# Mutating a minibinder against a Bacillota abasic site processing protein

The surface this binder covers combines a helix rich in charged residues, a pair of strands joined by a short loop, and a helical stretch near the C-terminus. It belongs to an abasic site processing protein from Bacillota, and the sequence used may represent just one domain.

Target sequence: MCGRFYIETEDRVMRSIIEEAEKKSKVKTGEIFPSDKVPVLTSCGEILPMRWGFNRFDGKGIVINARSETAETKSMFRLPMQTGRCLIACSYYFEWKKRNTEKIKFKLLPVEHGFIWLAGVSRISPKTNEKTFVILTRPASESINFIHDRMPVIFSERSQDEWLNTLNPSKTLEKAIVEMKYSRA

Starting binder, 89 residues: HLTPAERVNLKFRRKAILLFVKLKAATDEEKASGGERARRALELQERLIGKIREVMAENLRDLKGPPMDSLTRRYRARAEKAIADFDRQ

Predicted starting complex, target first:
């Protein structure tokens, strides 16, 4: 599952995104874990801090991903898919490959991009009244599925407005980037 | 449920926020560096300013239709003021 990503601050566009979000409250940079607050581009054309993870109804932890194949119909994600689509800027994400008794950490990003825009859905947490998000996932492409069988849904800049605005998100999901490059972290 | 004016405004806001973020980044680079890096940052600033003007003009063109409701009038007034303020810089 996509449970770790990185926000580098050497890129001036990324710094500007961070500064925009921090007009509201502080965000985390560097290695991002579940429950961290990060800059999120909303469907209302704002860059705001949001916390990673939806609280489970039973209070037992958080949900950090939504499977794009079922998110439109699953009760936790149906309304966020209609009104809460968002994008999360990051530099790359991490995945682990199991090898014998150890896990090998890889960093991954699209072949022909600088930093990336992860697709997500957001809601106001019923428990905390905070803005929260989860990252959409899909089956990993053949070039990286040897690492892990899932990958985040990632959109190019040309598909961002459609993702945030469409009445048919399932159709837009077909335009997600599938080609990734990777290296050992 | 979004009105046509709300849709136009949201489309503008989504385009504009990324352009302003990039403009801020180029401005910071120009101020922090010298020589060729600063010169290239200034050229990028000029291109981004041009794109912002185009997006603002598109937004104003898309916010029309008589009779104009109060929300559309408000958005048009904000758009006109934003262009005037931007051109003053």
């Amino acid at each position: 599952m996509c449970g770790r990503f990185y926000i580098e601050t050497e890129d001036r566009v990324m710094r500007s995104i961070i500064e925009e979000a921090e007009k509201k409250s502080k965000v985390k940079t560097g290695e991002i874990f579940p429950s961290d607050k990060v800059p999120v581009l909303t469907s209302c054309g704002e860059i705001l801090p949001m916390r990673w993870g939806f609280n489970r109804f039973d209070g037992k932890g958080i949900v950090i991903n939504a499977r794009s194949e079922t998110a439109e119909t699953k009760s936790m994600f149906r309304l966020p898919m209609q009104t809460g689509r968002c994008l999360i800027a990051c530099s790359y994400y991490f995945e682990w490959k199991k090898r014998n008794t150890e896990k090998i950490k890889f960093k991954l990003l699209p072949v022909e991009h600088g930093f990336i825009w992860l697709a997500g859905v957001s809601r106001i947490s019923p428990k905390t009244n905070e803005k929260t998000f989860v990252i959409l996932t899909r089956p990993a492409s053949e070039s990286i599925n040897f690492i892990h069988d899932r990958m985040p849904v990632i959109f190019s800049e040309r598909s961002q407005d459609e993702w945030l605005n469409t009445l048919n998100p399932s159709k837009t999901l077909e335009k997600a980037i599938v080609e990734m490059k990777y290296s050992r972290a | 449920h979004l009105t046509p004016a709300e849709r136009v405004n949201l489309k503008f806001r989504r385009k504009a926020i990324l352009l302003f973020v990039k403009l801020k980044a180029a401005t910071d680079e120009e101020k922090a560096s010298g020589g060729e890096r600063a010169r290239r940052a200034l050229e990028l600033q000029e291109r981004l300013i041009g794109k912002i003007r185009e997006v603002m003009a598109e937004n104003l063109r898309d916010l029309k239709g008589p009779p104009m409701d109060s929300l559309t009038r408000r958005y048009r007034a904000r758009a006109e003021k934003a262009i005037a303020d931007f051109d003053r810089q």

All structures and binding effects here are computed, not measured.

At the start, the binder lays its first helix across the site. Its earlier turns meet the target's loop at Ser43 and Cys44, its middle approaches Leu41, Ile47 and Trp117, and its far end lies along the target helix running from Arg12 to Glu20.

## Trial 1: L10V and K24M

L10V with K24M ranks far worse than the starting design. The binder's Leu10 packs against the target's Cys44, and its Lys24 forms a salt bridge with the target's Glu19. Valine has less reach and methionine has no charge, so either could be responsible. The variant cannot be placed reliably on the target.

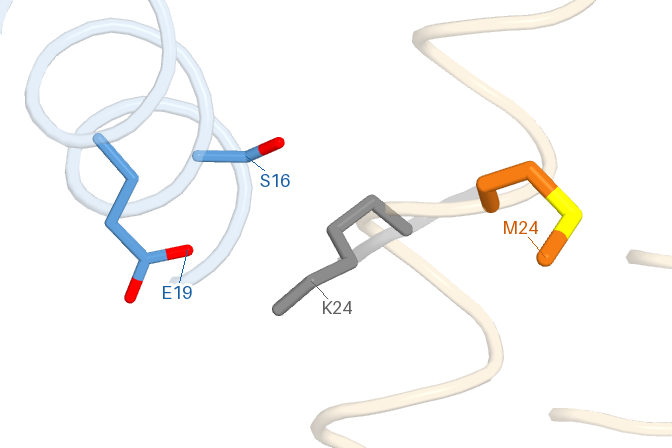
K24M, overlaid on the earlier design's pose near the target's Ser16 and Glu19, with the old side chain gray, the new one orange and target residues blue. Each close-up shows one of several predicted models, with close polar atoms joined by dashes; the text counts only contacts that most of the models share.

## Trial 2: A25V and A32G

The pair A25V and A32G is expected to give a much weaker binder. The binder's Ala25 sits against the target's Arg12 and Val13, while its Ala32 only grazes Arg12. Branched valine may crowd the first spot and glycine may loosen the helix, but the binding mode is too uncertain to tell.

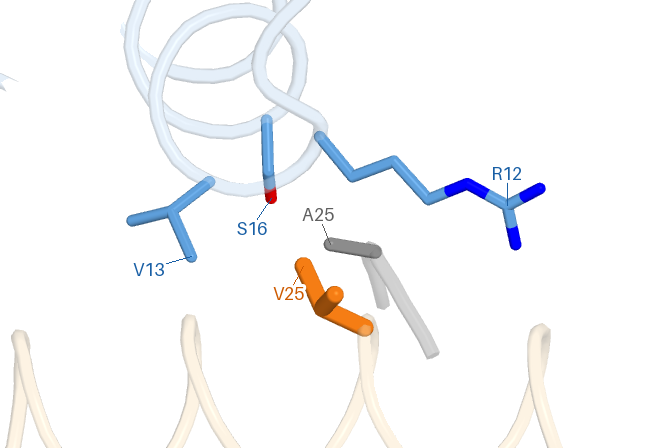
A25V beside the target's Arg12, Val13 and Ser16.

## Trial 3: K24Y and A25G

Combining K24Y and A25G ranks far worse, with no dependable placement. Tyrosine cannot replace the binder's salt bridge to the target's Glu19, and glycine removes the methyl group that rests on the target's Arg12 and Val13. Their separate costs are unknown.

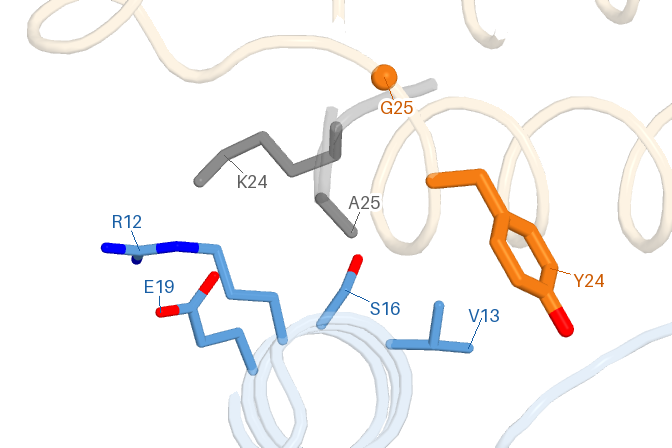
K24Y and A25G, overlaid on the earlier design's pose, with the target's Arg12, Val13, Ser16 and Glu19.

## Trial 4: R14S and E29D

With R14S and E29D, predicted binding is much weaker and the docking uncertain. The binder's Arg14 hydrogen bonds to the backbone of the target's Ser43, pairs with Asp161 and packs on Leu164 and Asn165, a span serine cannot cover. The binder's Glu29 packs and forms a salt bridge with the target's Arg12, where the shorter aspartate may fall short.

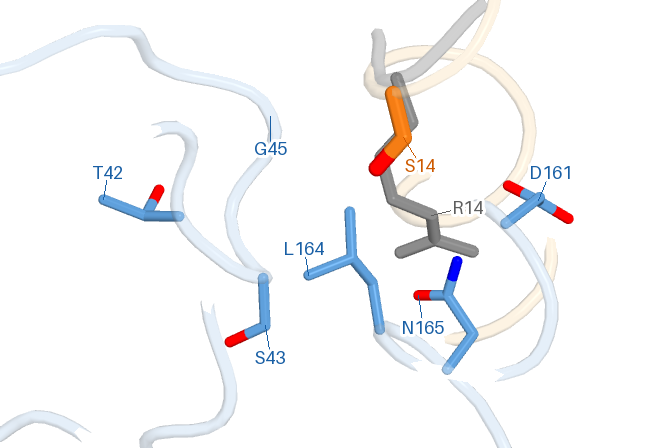
R14S among the target's Ser43, Asp161, Leu164 and Asn165.

## Trial 5: N9S and L10G

N9S plus L10G ranks far worse and leaves no clear binding mode. The binder's Asn9 has no lasting contact with the target, whereas glycine at position 10 removes the side chain covering the target's Cys44. That makes L10G the likelier cause, though it is not tested alone.

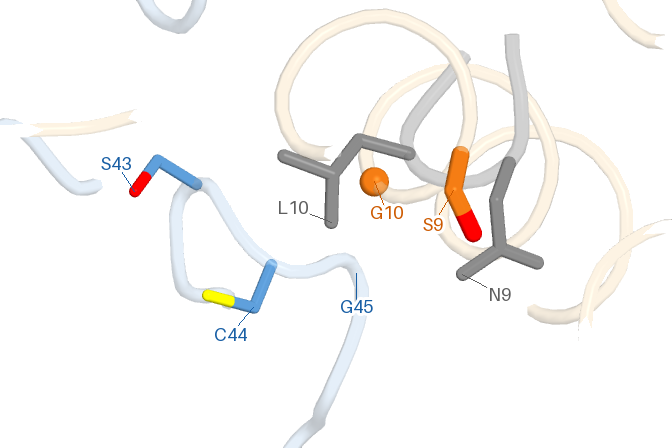
L10G and N9S near the target's Ser43, Cys44 and Gly45.

## Trial 6: R14Y and E29Y

The two tyrosines of R14Y and E29Y are expected to make a much weaker binder. Both replace charged binder residues, giving up the salt bridges to the target's Asp161 and Arg12. Aromatic bulk apparently does not compensate, and the complex is poorly defined.

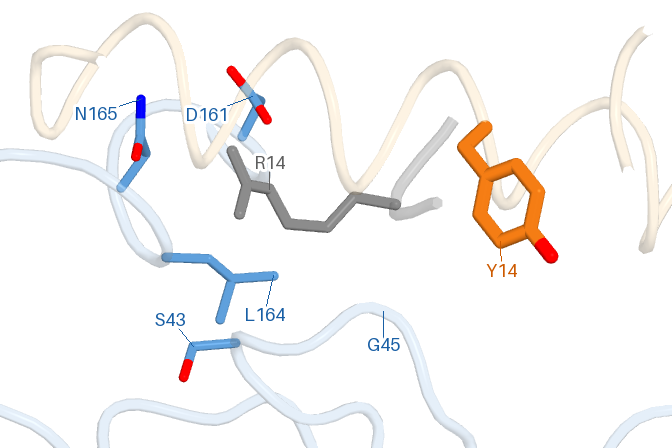
R14Y, overlaid on the earlier design's pose, with the target's Ser43, Asp161, Leu164 and Asn165.

## Trial 7: L10T and D28G

L10T together with D28G also ranks far worse, without a trustworthy pose. Removing the binder's Asp28 should ease repulsion from the target's Glu19. Any benefit may be outweighed by glycine's poor fit to a helix, or by shorter, polar threonine replacing leucine against the target's Cys44.

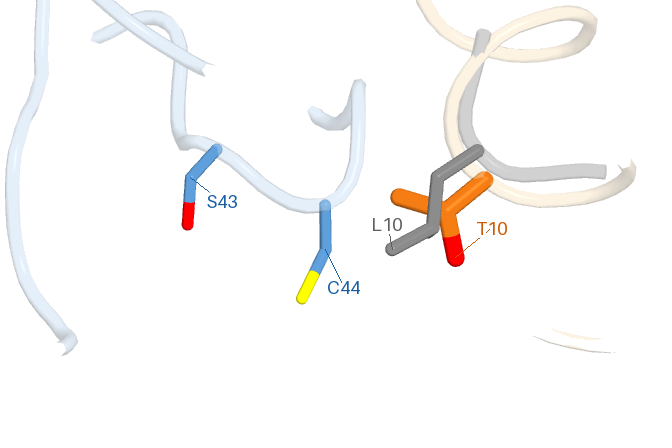
L10T next to the target's Ser43 and Cys44.

## Trial 8: R14K

R14K alone ranks far worse. Lysine keeps the positive charge, yet the binder no longer settles convincingly on the target. This suggests that the site needs arginine's broad guanidinium group, which can engage the target's Ser43 backbone and Asp161 together. Losing it could also account for trials 4 and 6.

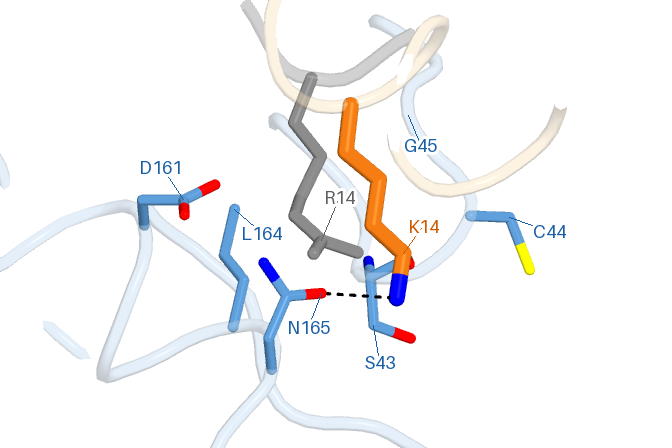
R14K with the target's Ser43, Asp161, Leu164 and Asn165.

## Trial 9: L42R

L42R ranks better and becomes the current lead. Position 42 lies in the binder's second helix, and neither leucine nor arginine there touches the target consistently. The contacts do not explain the gain.

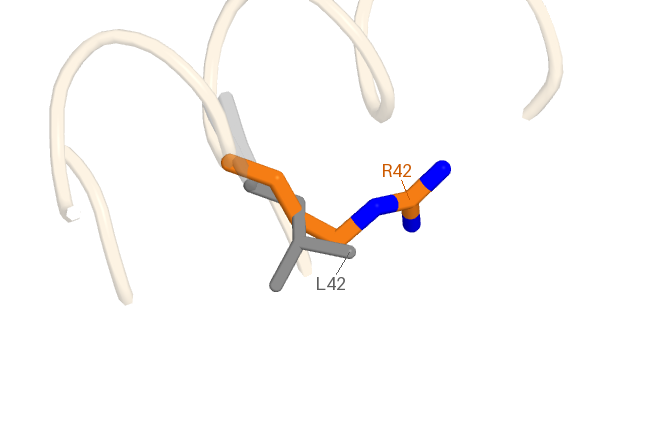
L42R, with no target residue close enough to be drawn.

## Trial 10: A25E and E29F

Adding A25E and E29F to the current lead gives a much weaker predicted binder, with no reliable placement. Glutamate brings bulk and charge to the spot where the binder's Ala25 meets the target's Arg12 and Val13. Phenylalanine, meanwhile, forfeits the salt bridge from position 29 to that same arginine.

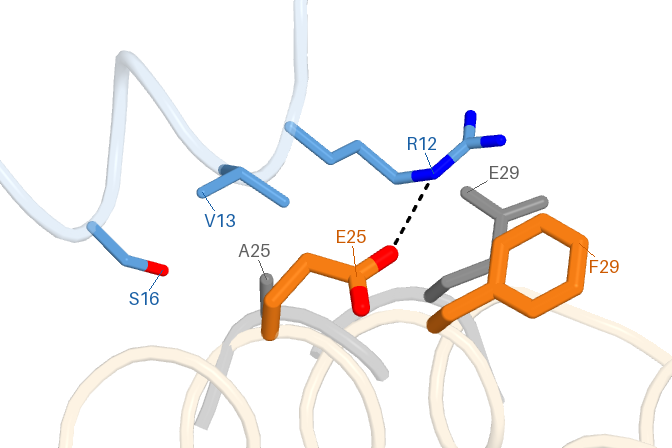
A25E and E29F facing the target's Arg12, Val13 and Ser16.

## Trial 11: I17K

I17K ranks worse than the current lead. The binder's Ile17 packs on the target's Glu20, Gly45 and Ile47. Lysine keeps the Ile47 contact and forms a salt bridge with Glu20, but loses Gly45. Snug nonpolar packing seems to be worth more here than the added ion pair.

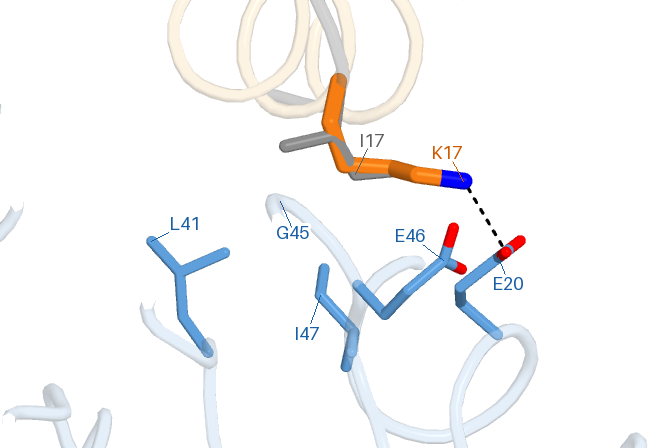
I17K among the target's Glu20, Gly45 and Ile47.

## Trial 12: L10P and R13G

L10P with R13G is expected to bind much more weakly. The binder's Leu10 packing on the target's Cys44 dwindles to a proline brushing Ser43 and Cys44. Its Arg13 hydrogen bond to the Cys44 backbone also goes, leaving a glycine that just skims Cys44 and Gly45. Proline may additionally distort the helix.

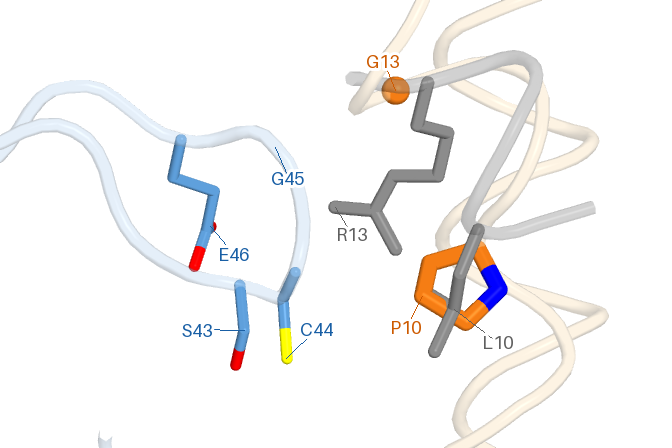
R13G and L10P beside the target's Ser43, Cys44, Gly45 and Glu46.

## Trial 13: R13G and E30Q

Paired with E30Q, R13G ranks better, and both enter the current lead. The binder's Gly13 again gives up the hydrogen bond to the target's Cys44 and only grazes Gly45. Position 30 makes no persistent contact before or after.

The binder's third helix now joins the interface: Leu71 packs on the target's Glu46, Tyr75 hydrogen bonds to the Gly45 backbone, and Arg78 pairs with Glu20. The binder's Lys22 loses its packing on the target's Val13. Removing the long arginine may let the third helix approach, although E30Q could contribute. The result also points to proline as the likely problem in trial 12.

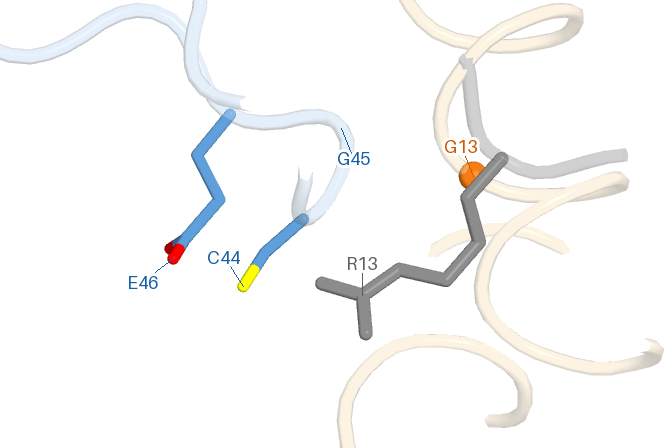
R13G near the target's Cys44, Gly45 and Glu46.

## Trial 14: L18F and A25M

L18F and A25M together rank far worse than the current lead. The binder's Leu18 rests on the target's Leu41 and Trp117, and its Ala25 on Arg12 and Val13. Both replacements are hydrophobic but larger, so crowding is plausible, though the pose is too uncertain to show it.

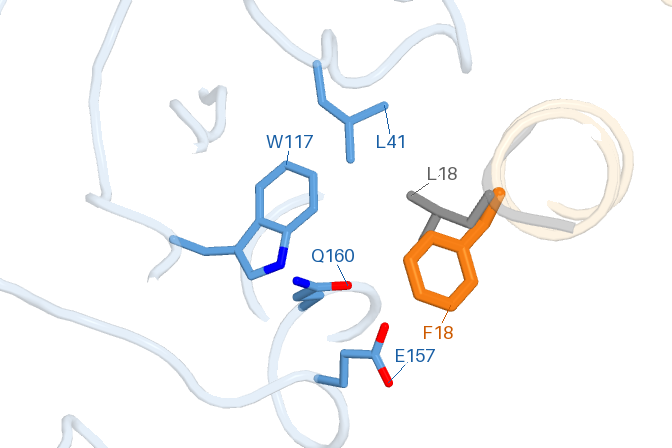
L18F, overlaid on the earlier design's pose, with the target's Leu41, Trp117, Glu157 and Gln160.

## Trial 15: N9Q and N59L

N9Q with N59L is expected to be a stronger binder and takes over as the current lead. These positions, in the binder's first and second helices, make no stable target contact in either form, so the interface offers no explanation. Glutamine and leucine both favor helices more than asparagine does, which might steady the fold.

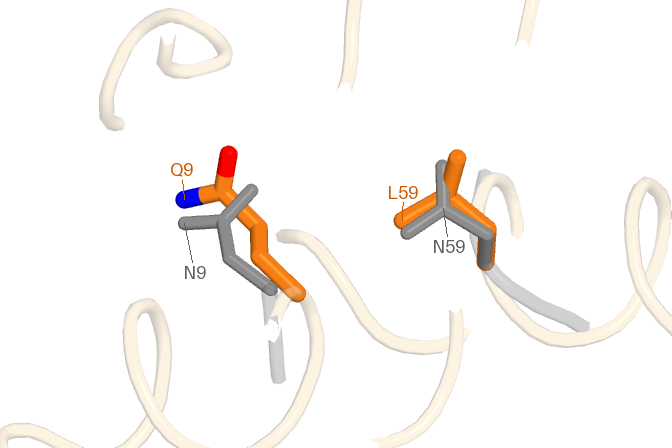
N9Q and N59L, with no target residue near enough to be drawn.

## Trial 16: V21P and E29T

V21P plus E29T ranks far worse. At binder position 21, proline still packs on the target's Ser16 and Ile17, but loses valine's Glu20 contact and the backbone hydrogen bond to Ser16. The binder's Thr29 offers the target's Arg12 a hydrogen bond in place of packing and a salt bridge.

Elsewhere, the binder's Arg14 gains a hydrogen bond to the target's Leu164 backbone, and its Asp28 is no longer close to Glu19, but its Arg37 comes near the like-charged Arg12. A disturbed helix and the lost ion pair could both contribute to the drop.

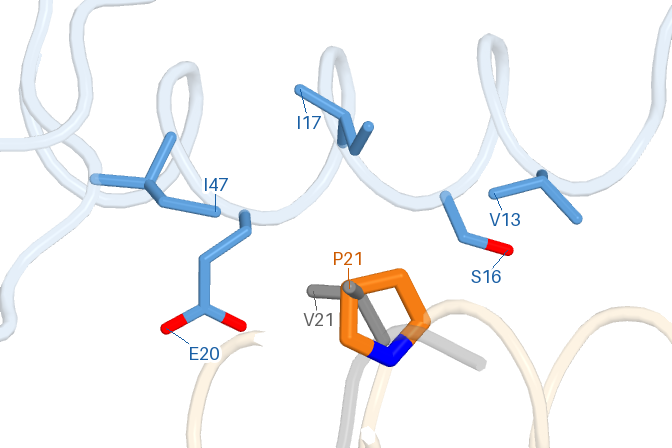
V21P with the target's Val13, Ser16, Ile17 and Glu20.

## The final design

The best design is that of trial 15, carrying N9Q, R13G, E30Q, L42R and N59L. It ranks far better than the start, and its interface is predicted with confidence.

Final sequence: HLTPAERVQLKFGRKAILLFVKLKAATDEQKASGGERARRARELQERLIGKIREVMAELLRDLKGPPMDSLTRRYRARAEKAIADFDRQ

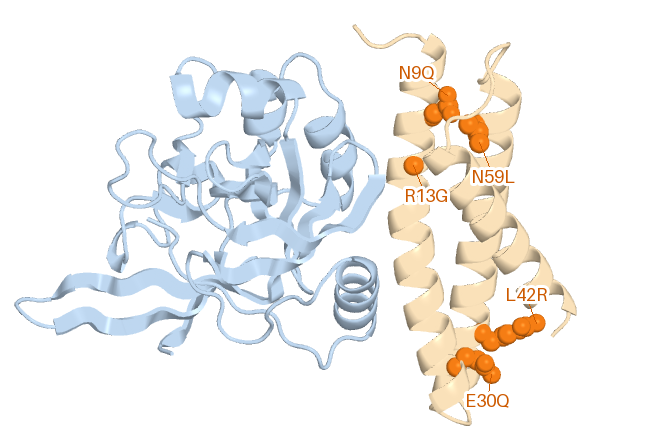
The final complex, with the target pale blue, the binder pale orange and side chains that differ from the start as orange spheres.

## What this target wants from a binder

The predictions most clearly favor arginine at binder position 14, linking the target's Ser43 and Asp161, and compact nonpolar Ile17 against the target's Glu20, Gly45 and Ile47. Lysine ranks worse at both.

Evidence from paired mutations, which is less decisive, favors keeping the binder's Leu10 on the target's Cys44, Leu18 on Trp117, Val21 on Ser16 and Ile17, and small Ala25 on Arg12 and Val13. It likewise supports the binder's Lys24 and Glu29 opposite the target's Glu19 and Arg12. The binder's Lys22 pairs with the target's Glu157 but is never varied.

Glycine at binder position 13, alongside Gln30, accompanies a wider interface that includes the binder's Leu71, Tyr75 and Arg78. Away from the target, Arg42 and the Gln9 and Leu59 pair are favored for reasons the contacts do not reveal.

The predictions argue against prolines in the first helix, extra bulk at binder positions 18 and 25, shortening Leu10, and giving up the salt bridges to the target's Arg12, Glu19 and Asp161.